# Tuning a nanobody against a Flavobacteriaceae N-acetyltransferase

The target is an N-acetyltransferase from Flavobacteriaceae, possibly one domain of it: MKVSVEKNLERRRYETEVNGYTAFIEYIKAKNAIYLTHTEVPVQLEGHGVGTAMVKEVLNRLKEEGDKVAPLCPFVAAFIKKNREWVPMVADGYNVG

The starting binder is a 114-residue nanobody: DVQLQESGGGLVQAGGSLRLSCAASGSILSLQLVGWWRQAPGKEREFVARIKSDGSIALADSVKGRFTISIDSAENTLALQMNRLKPEDTAVYYCFAFRGRAYWGQGTQVTVSS

The predicted pose of the binder on its target:
Amino acid sequence: MKVSVEKNLERRRYETEVNGYTAFIEYIKAKNAIYLTHTEVPVQLEGHGVGTAMVKEVLNRLKEEGDKVAPLCPFVAAFIKKNREWVPMVADGYNVG
Amino acid sequence: DVQLQESGGGLVQAGGSLRLSCAASGSILSLQLVGWWRQAPGKEREFVARIKSDGSIALADSVKGRFTISIDSAENTLALQMNRLKPEDTAVYYCFAFRGRAYWGQGTQVTVSS
């Protein structure tokens, strides 16, 4: 499944809208890393892979921009732990196990 | 939930010093990450300094050598000592904590006059 992700600078989050519902990942710019702090997937979008597709798209965008990530959010951390090709994007001093 | 309350902001002349303090409702040592961000009018909130649970410290390049971040575990507070202040340091300073989710204080205004 693929989703379109937009960066909302005012709310400091990446968003995707599917069927009128918005899923998002909140971020904070820090020293040499982008903190991914919280993920919300509305109940109306659960069970369709929207959350996983959104994380993948956000990580792709950050990779293209040359950014490292600190996956403070458990959802993102679990995604990277399960999908080890993304481990090189994890910022120094952080890990997913 | 973590509640954060900043204090110590104010008006100071360039070259002066201020000490910001942030009180936390729970044990500050139980937090994964604590720190300070700041926001000037019309600009994005920017990183200033943080301490991770393992004690490691990072500061923004623009404040390195002038600002010191510390935890006072007896008082359960996070501090930011700001020395040799410049007009460019003028901003609202926000205390930040992470424990499963991000928590922000209400902010304290720092104004540095030339």
């Amino acid at each position: 499944m693929k989703v379109s992700v937009e960066k909302n600078l005012e709310r400091r989050r990446y968003e995707t809208e599917v069927n009128g519902y918005t899923a998002f990942i909140e971020y904070i710019k820090a020293k040499n890393a982008i903190y991914l702090t919280h993920t919300e997937v509305p109940v109306q979008l659960e069970g369709h892979g929207v959350g996983t597709a959104m994380v993948k798209e956000v990580l792709n965008r950050l990779k293209e921009e040359g950014d490292k990530v600190a996956p403070l959010c458990p959802f993102v951390a679990a995604f990277i732990k399960k999908n080890r090709e993304w481990v090189p994007m994890v910022a120094d001093g952080y890990n997913v196990g | 939930d973590v509640q954060l309350q900043e204090s110590g902001g104010g008006l100071v002349q360039a070259g002066g010093s201020l000490r910001l303090s942030c009180a936390a409702s729970g044990s500050i040592l139980s937090l994964q990450l604590v720190g300070w961000w700041r926001q000037a009018p019309g600009k994005e909130r920017e990183f200033v300094a943080r301490i991770k649970s393992d004690g490691s410290i990072a500061l923004a390049d623009s404040v390195k050598g002038r600002f010191t971040i510390s935890i006072d575990s007896a008082e359960n507070t996070l501090a930011l000592q700001m020395n040799r202040l410049k007009p460019e340091d003028t901003a609202v300073y926000y205390c930040f904590a992470f424990r499963g989710r991000a928590y922000w204080g209400q902010g304290t205004q720092v104004t540095v006059s030339s």

Nothing here is measured: every structure and every effect on binding is a model's prediction. Numbering runs sequentially along each chain, with no antibody scheme.

The nanobody sits against the target's strands and nearby loops. Its framework residues W37, F47 and W104 cover target I28, A30, K31 and Y35 between them, while binder D61 forms a salt bridge with K31. The binder's CDR loops add contacts around this patch. Each variant carries substitutions in the binder and is compared with the incumbent, the best design so far.

1. Is K52F with F98V an upgrade? In CDR2, K52 hydrogen-bonds to the target's G93 backbone and rests against Y94; in CDR3, F98 lies against target T37 and L72. Result: No, a large predicted downgrade, with no reliable pose. Phenylalanine cannot donate lysine's hydrogen bond and valine has less reach, so either could be responsible.

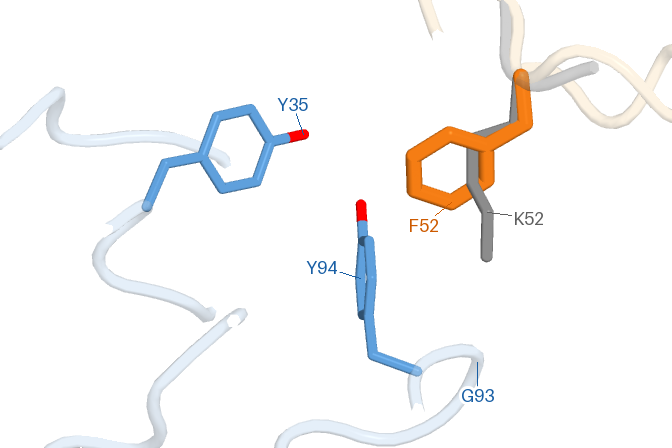
K52F overlaid on the incumbent's pose near target Y35, G93 and Y94, with the old side chain gray, the new one orange and target residues blue. The close-ups each come from a single predicted structure, whose polar contacts are dashed; the text goes by what most predictions agree on, which may be fewer bonds.

2. Are F96V, F98L and A102I, all in CDR3, worth making? F96 contacts target I28, F98 covers T37 and L72, and A102 grazes I28 and T37. Result: Probably not; predicted binding falls sharply. The model cannot place the binder confidently, perhaps because removing both rings leaves gaps.

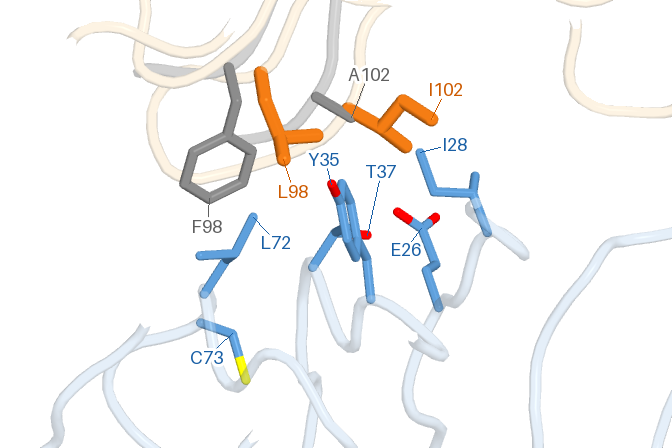
F98L and A102I with target E26, I28, Y35, T37, L72 and C73.

3. Would K52N, L59Y and R101Y make a stronger or weaker candidate? K52 holds target G93 and Y94, the backbone of CDR2's L59 hydrogen-bonds to target K31, and CDR3's R101 leans on target H38. Result: Much weaker, the model suggests, and the pose is uncertain. Losing two long, positive side chains may matter.

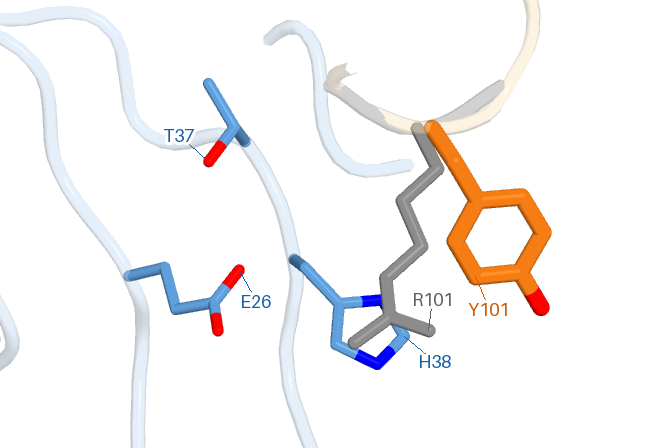
R101Y overlaid on the incumbent's pose near target E26, T37 and H38.

4. True or false: L33D, R50N and R101L weaken binding. CDR1's L33 sits against target Y35, CDR2's R50 brushes Y35 and Y94, and R101 meets H38. Result: True, predicted binding drops steeply, and no dependable pose emerges. Aspartate at a hydrophobic contact is one plausible cause among three.

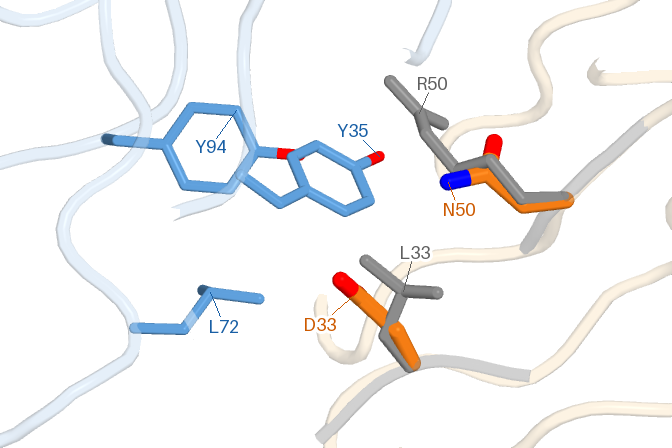
L33D and R50N overlaid on the incumbent's pose near target Y35, L72 and Y94.

5. Do L33I, K52I and R101G upgrade the incumbent? The old residues touch target Y35, the G93–Y94 loop and H38, respectively. Result: No, a major predicted downgrade, without a trustworthy pose. L33I is chemically mild, whereas the others remove a hydrogen-bond donor and an entire side chain.

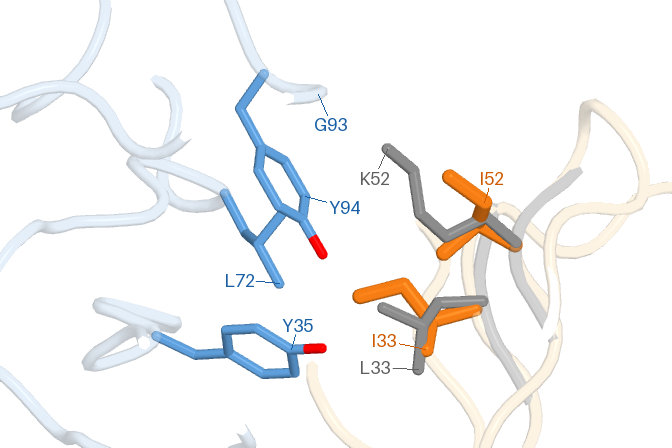
L33I and K52I overlaid on the incumbent's pose near target Y35, L72, G93 and Y94.

6. Is L59M with F98L worth it? L59 bonds to target K31 through its backbone, and F98 covers target T37 and L72. Result: Probably not; a large loss is predicted and the placement is unresolved. Methionine could keep a backbone bond, so the missing ring seems the likelier cause.

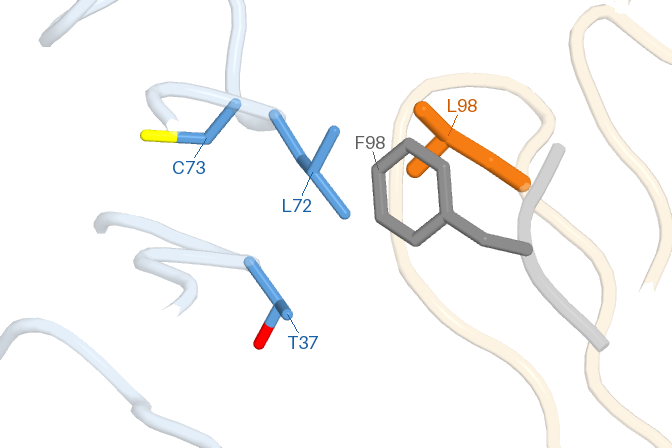
F98L with target T37, L72 and C73.

7. Stronger or weaker with K52E, I57R and A58Y in CDR2? K52 engages target G93 and Y94, I57 has no lasting contact, and A58 skims target K31. Result: Far weaker by prediction, with no settled pose. Glutamate cannot donate a bond to a backbone carbonyl, and tyrosine may crowd K31.

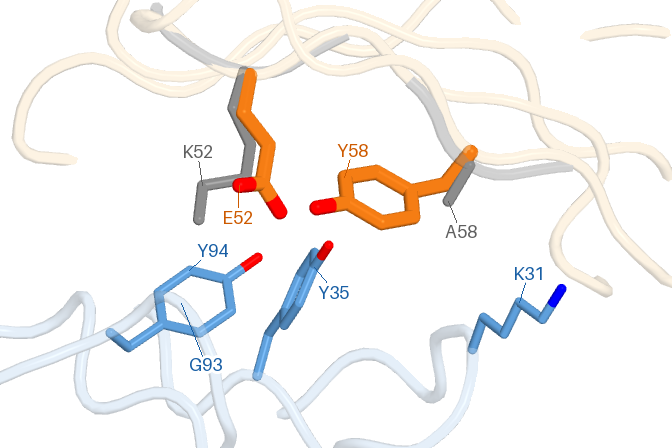
K52E and A58Y overlaid on the incumbent's pose near target K31, Y35, G93 and Y94.

8. True or false: L33S alone weakens binding. L33 rests against target Y35. Result: True, it is predicted to be much weaker, and confidence in the pose is lost. Serine is probably too small and polar to cover the tyrosine ring.

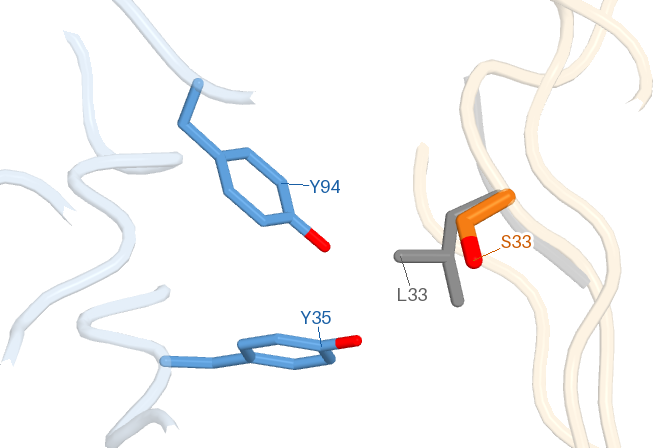
L33S overlaid on the incumbent's pose near target Y35 and Y94.

9. Is R101T an upgrade? R101 lies along target H38. Result: No, a large predicted downgrade, again without a reliable pose. This single substitution suggests that arginine's reach or charge matters beside H38 and the acidic target E26.

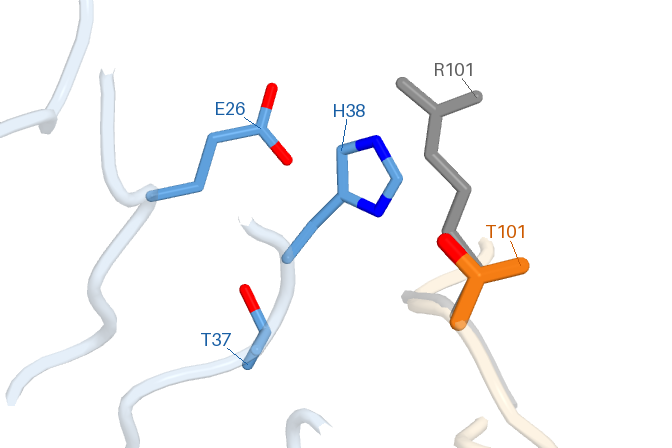
R101T overlaid on the incumbent's pose near target E26, T37 and H38.

10. Are A58Q and F96L worth making? A58 lightly touches target K31, and F96 contacts target I28. Result: Probably not; predicted binding falls a long way and the pose is uncertain. Glutamine may not fit beside K31, but the pair cannot be separated here.

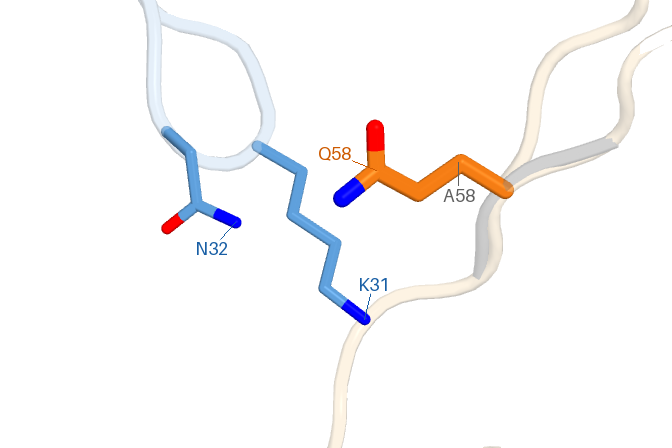
A58Q overlaid on the incumbent's pose near target K31 and N32.

11. Would F98L with G100P be stronger or weaker? F98 covers target T37 and L72, while CDR3's G100 just reaches T37. Result: Much weaker, the model suggests, with no convincing placement. The ring is gone, and proline may also distort the loop.

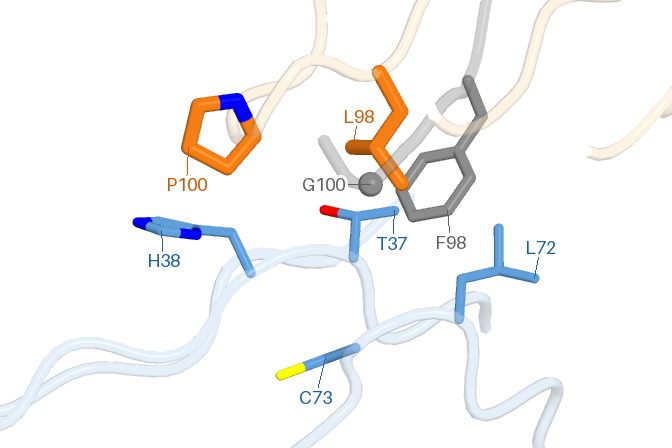
F98L and G100P with target T37, H38, L72 and C73.

12. True or false: L31F, F96L and A102N weaken binding. CDR1's L31 has no lasting contact, F96 meets target I28, and A102 grazes I28 and T37. Result: False, predicted binding strengthens, and all three enter the new incumbent. F31 stays clear of the target, L96 keeps the I28 contact, and N102 settles against I28 and T37, hydrogen-bonding to the latter. No single substitution can take the credit, but leucine's acceptability at 96 casts suspicion on A58Q in variant 10.

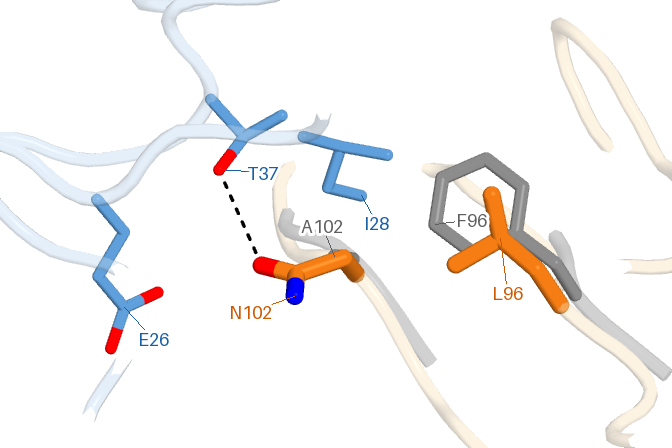
A102N and F96L with target E26, I28 and T37.

13. Is L96I an upgrade? L96 sits against target I28. Result: No, a large predicted downgrade, and the pose becomes unreliable. Isoleucine matches leucine's size but branches next to the backbone, as valine does in variant 2. That shape may fit poorly here.

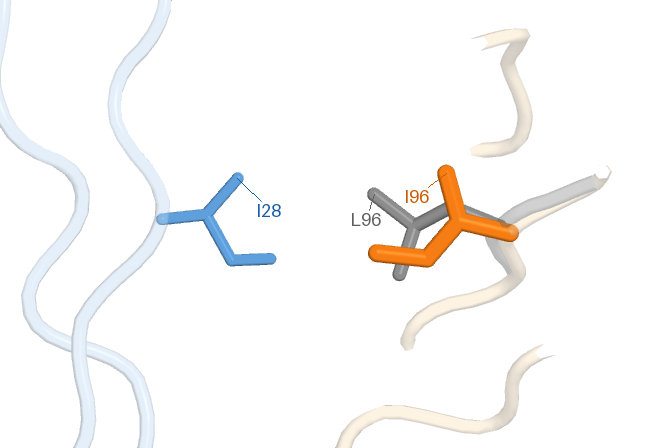
L96I with target I28.

14. Is L33I on its own worth it? L33 contacts target Y35. Result: Probably, yes; a gain is predicted, and this variant becomes the incumbent. I33 still lies against Y35, so the contacts alone do not explain the gain, though a snugger hydrophobic fit is possible. Variant 5 therefore probably suffered from its other substitutions.

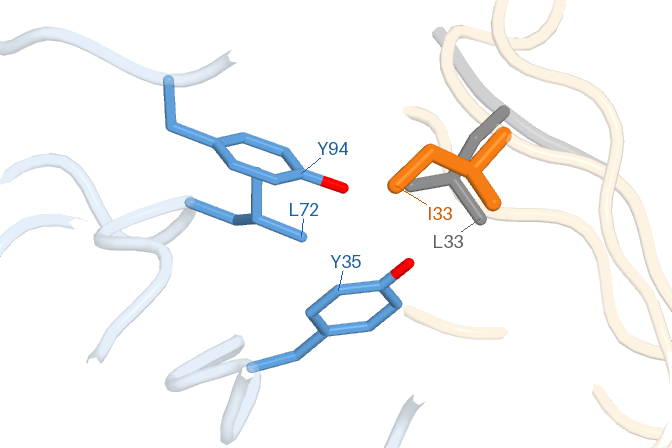
L33I with target Y35, L72 and Y94.

15. Stronger or weaker with D54S and N102A? CDR2's D54 makes no steady contact, while N102 touches target I28 and hydrogen-bonds to T37. Result: Stronger by prediction, and both carry forward. S54 also stays off the target, and the restored A102 only brushes I28 and T37. The contacts leave the gain unexplained, but the hydrogen bond appears dispensable.

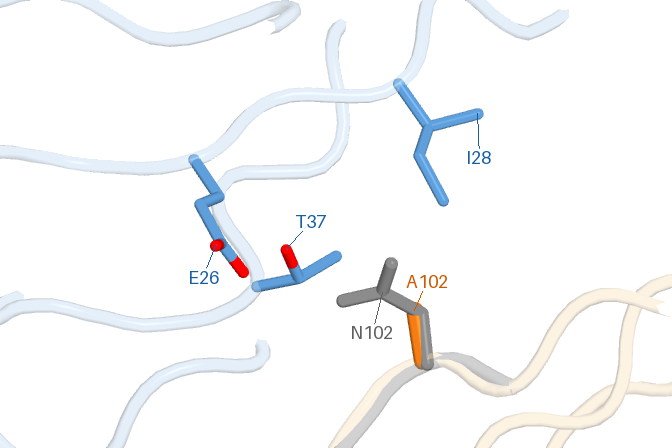
N102A with target E26, I28 and T37.

16. True or false: K52N, L59Y and R101K weaken binding. K52 holds target G93 and Y94, L59 bonds to K31, and R101 now forms a salt bridge with E26 as well as touching H38. Result: True, predicted binding is far weaker. The pose shifts: Y59 keeps the backbone bond, but N52 and K101 lose steady contact, and binder I33 loses a contact the incumbent makes with target L72. Asparagine may be too short, and lysine may lack the flat head arginine offers H38.

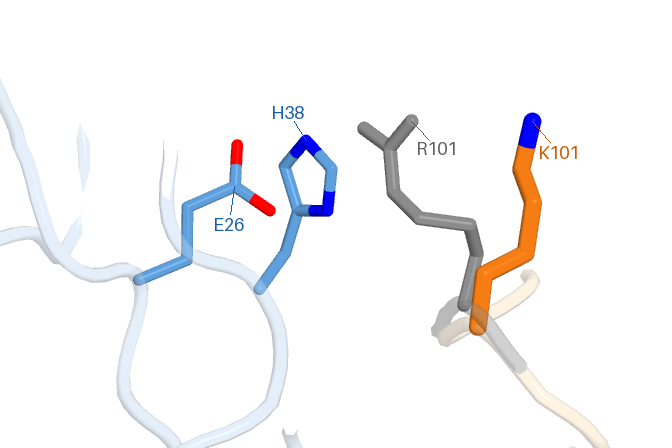
R101K with target E26 and H38.

17. Are R50Y, L96A and F98L an upgrade? R50 skims target Y35 and Y94, L96 meets I28, and F98 covers T37 and L72. Result: No, a large predicted downgrade. Y50 hydrogen-bonds to target Y35, but A96 loses I28 and L98 moves to I28 and Y35. Elsewhere, binder E44, R45 and A102 gain contacts with target Y27, R12 and I28, while I33 loses L72 and W37 loses A30 and Y35. The additions apparently cannot offset a disrupted hydrophobic center.

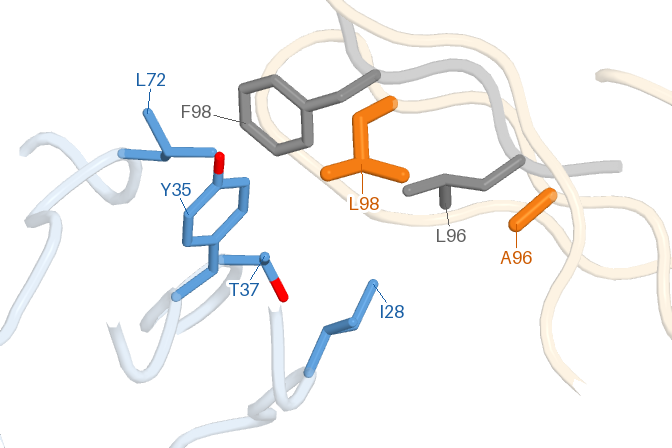
F98L and L96A with target I28, Y35, T37 and L72.

The best design overall is variant 15, which differs from the start by L31F, L33I, D54S and F96L: DVQLQESGGGLVQAGGSLRLSCAASGSILSFQIVGWWRQAPGKEREFVARIKSSGSIALADSVKGRFTISIDSAENTLALQMNRLKPEDTAVYYCLAFRGRAYWGQGTQVTVSS

Its modelled interface is confident, and it is predicted to bind far better than the starting design.

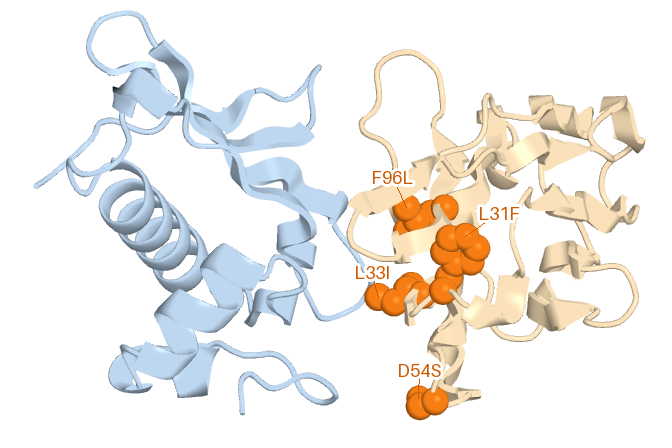
The final complex, with the target pale blue, the binder pale orange and side chains that differ from the start as orange spheres.

For this target, the predictions favor hydrophobic cover of a specific shape: isoleucine at binder position 33 against target Y35 and L72, leucine at 96 against I28, and phenylalanine at 98 over T37 and L72. Binder W37, F47 and W104 complete the patch, though they are never varied.

Around it, the predictions favor keeping binder R101 for target E26 and H38, and K52 for G93 and Y94, with the L59 backbone and D61 holding target K31. Alanine suffices at 102.

They disfavor serine at 33, isoleucine at 96 and threonine at 101, each tested alone. Replacing K52 or F98, or enlarging A58, also fares badly every time, but only in combinations, so those warnings are less certain.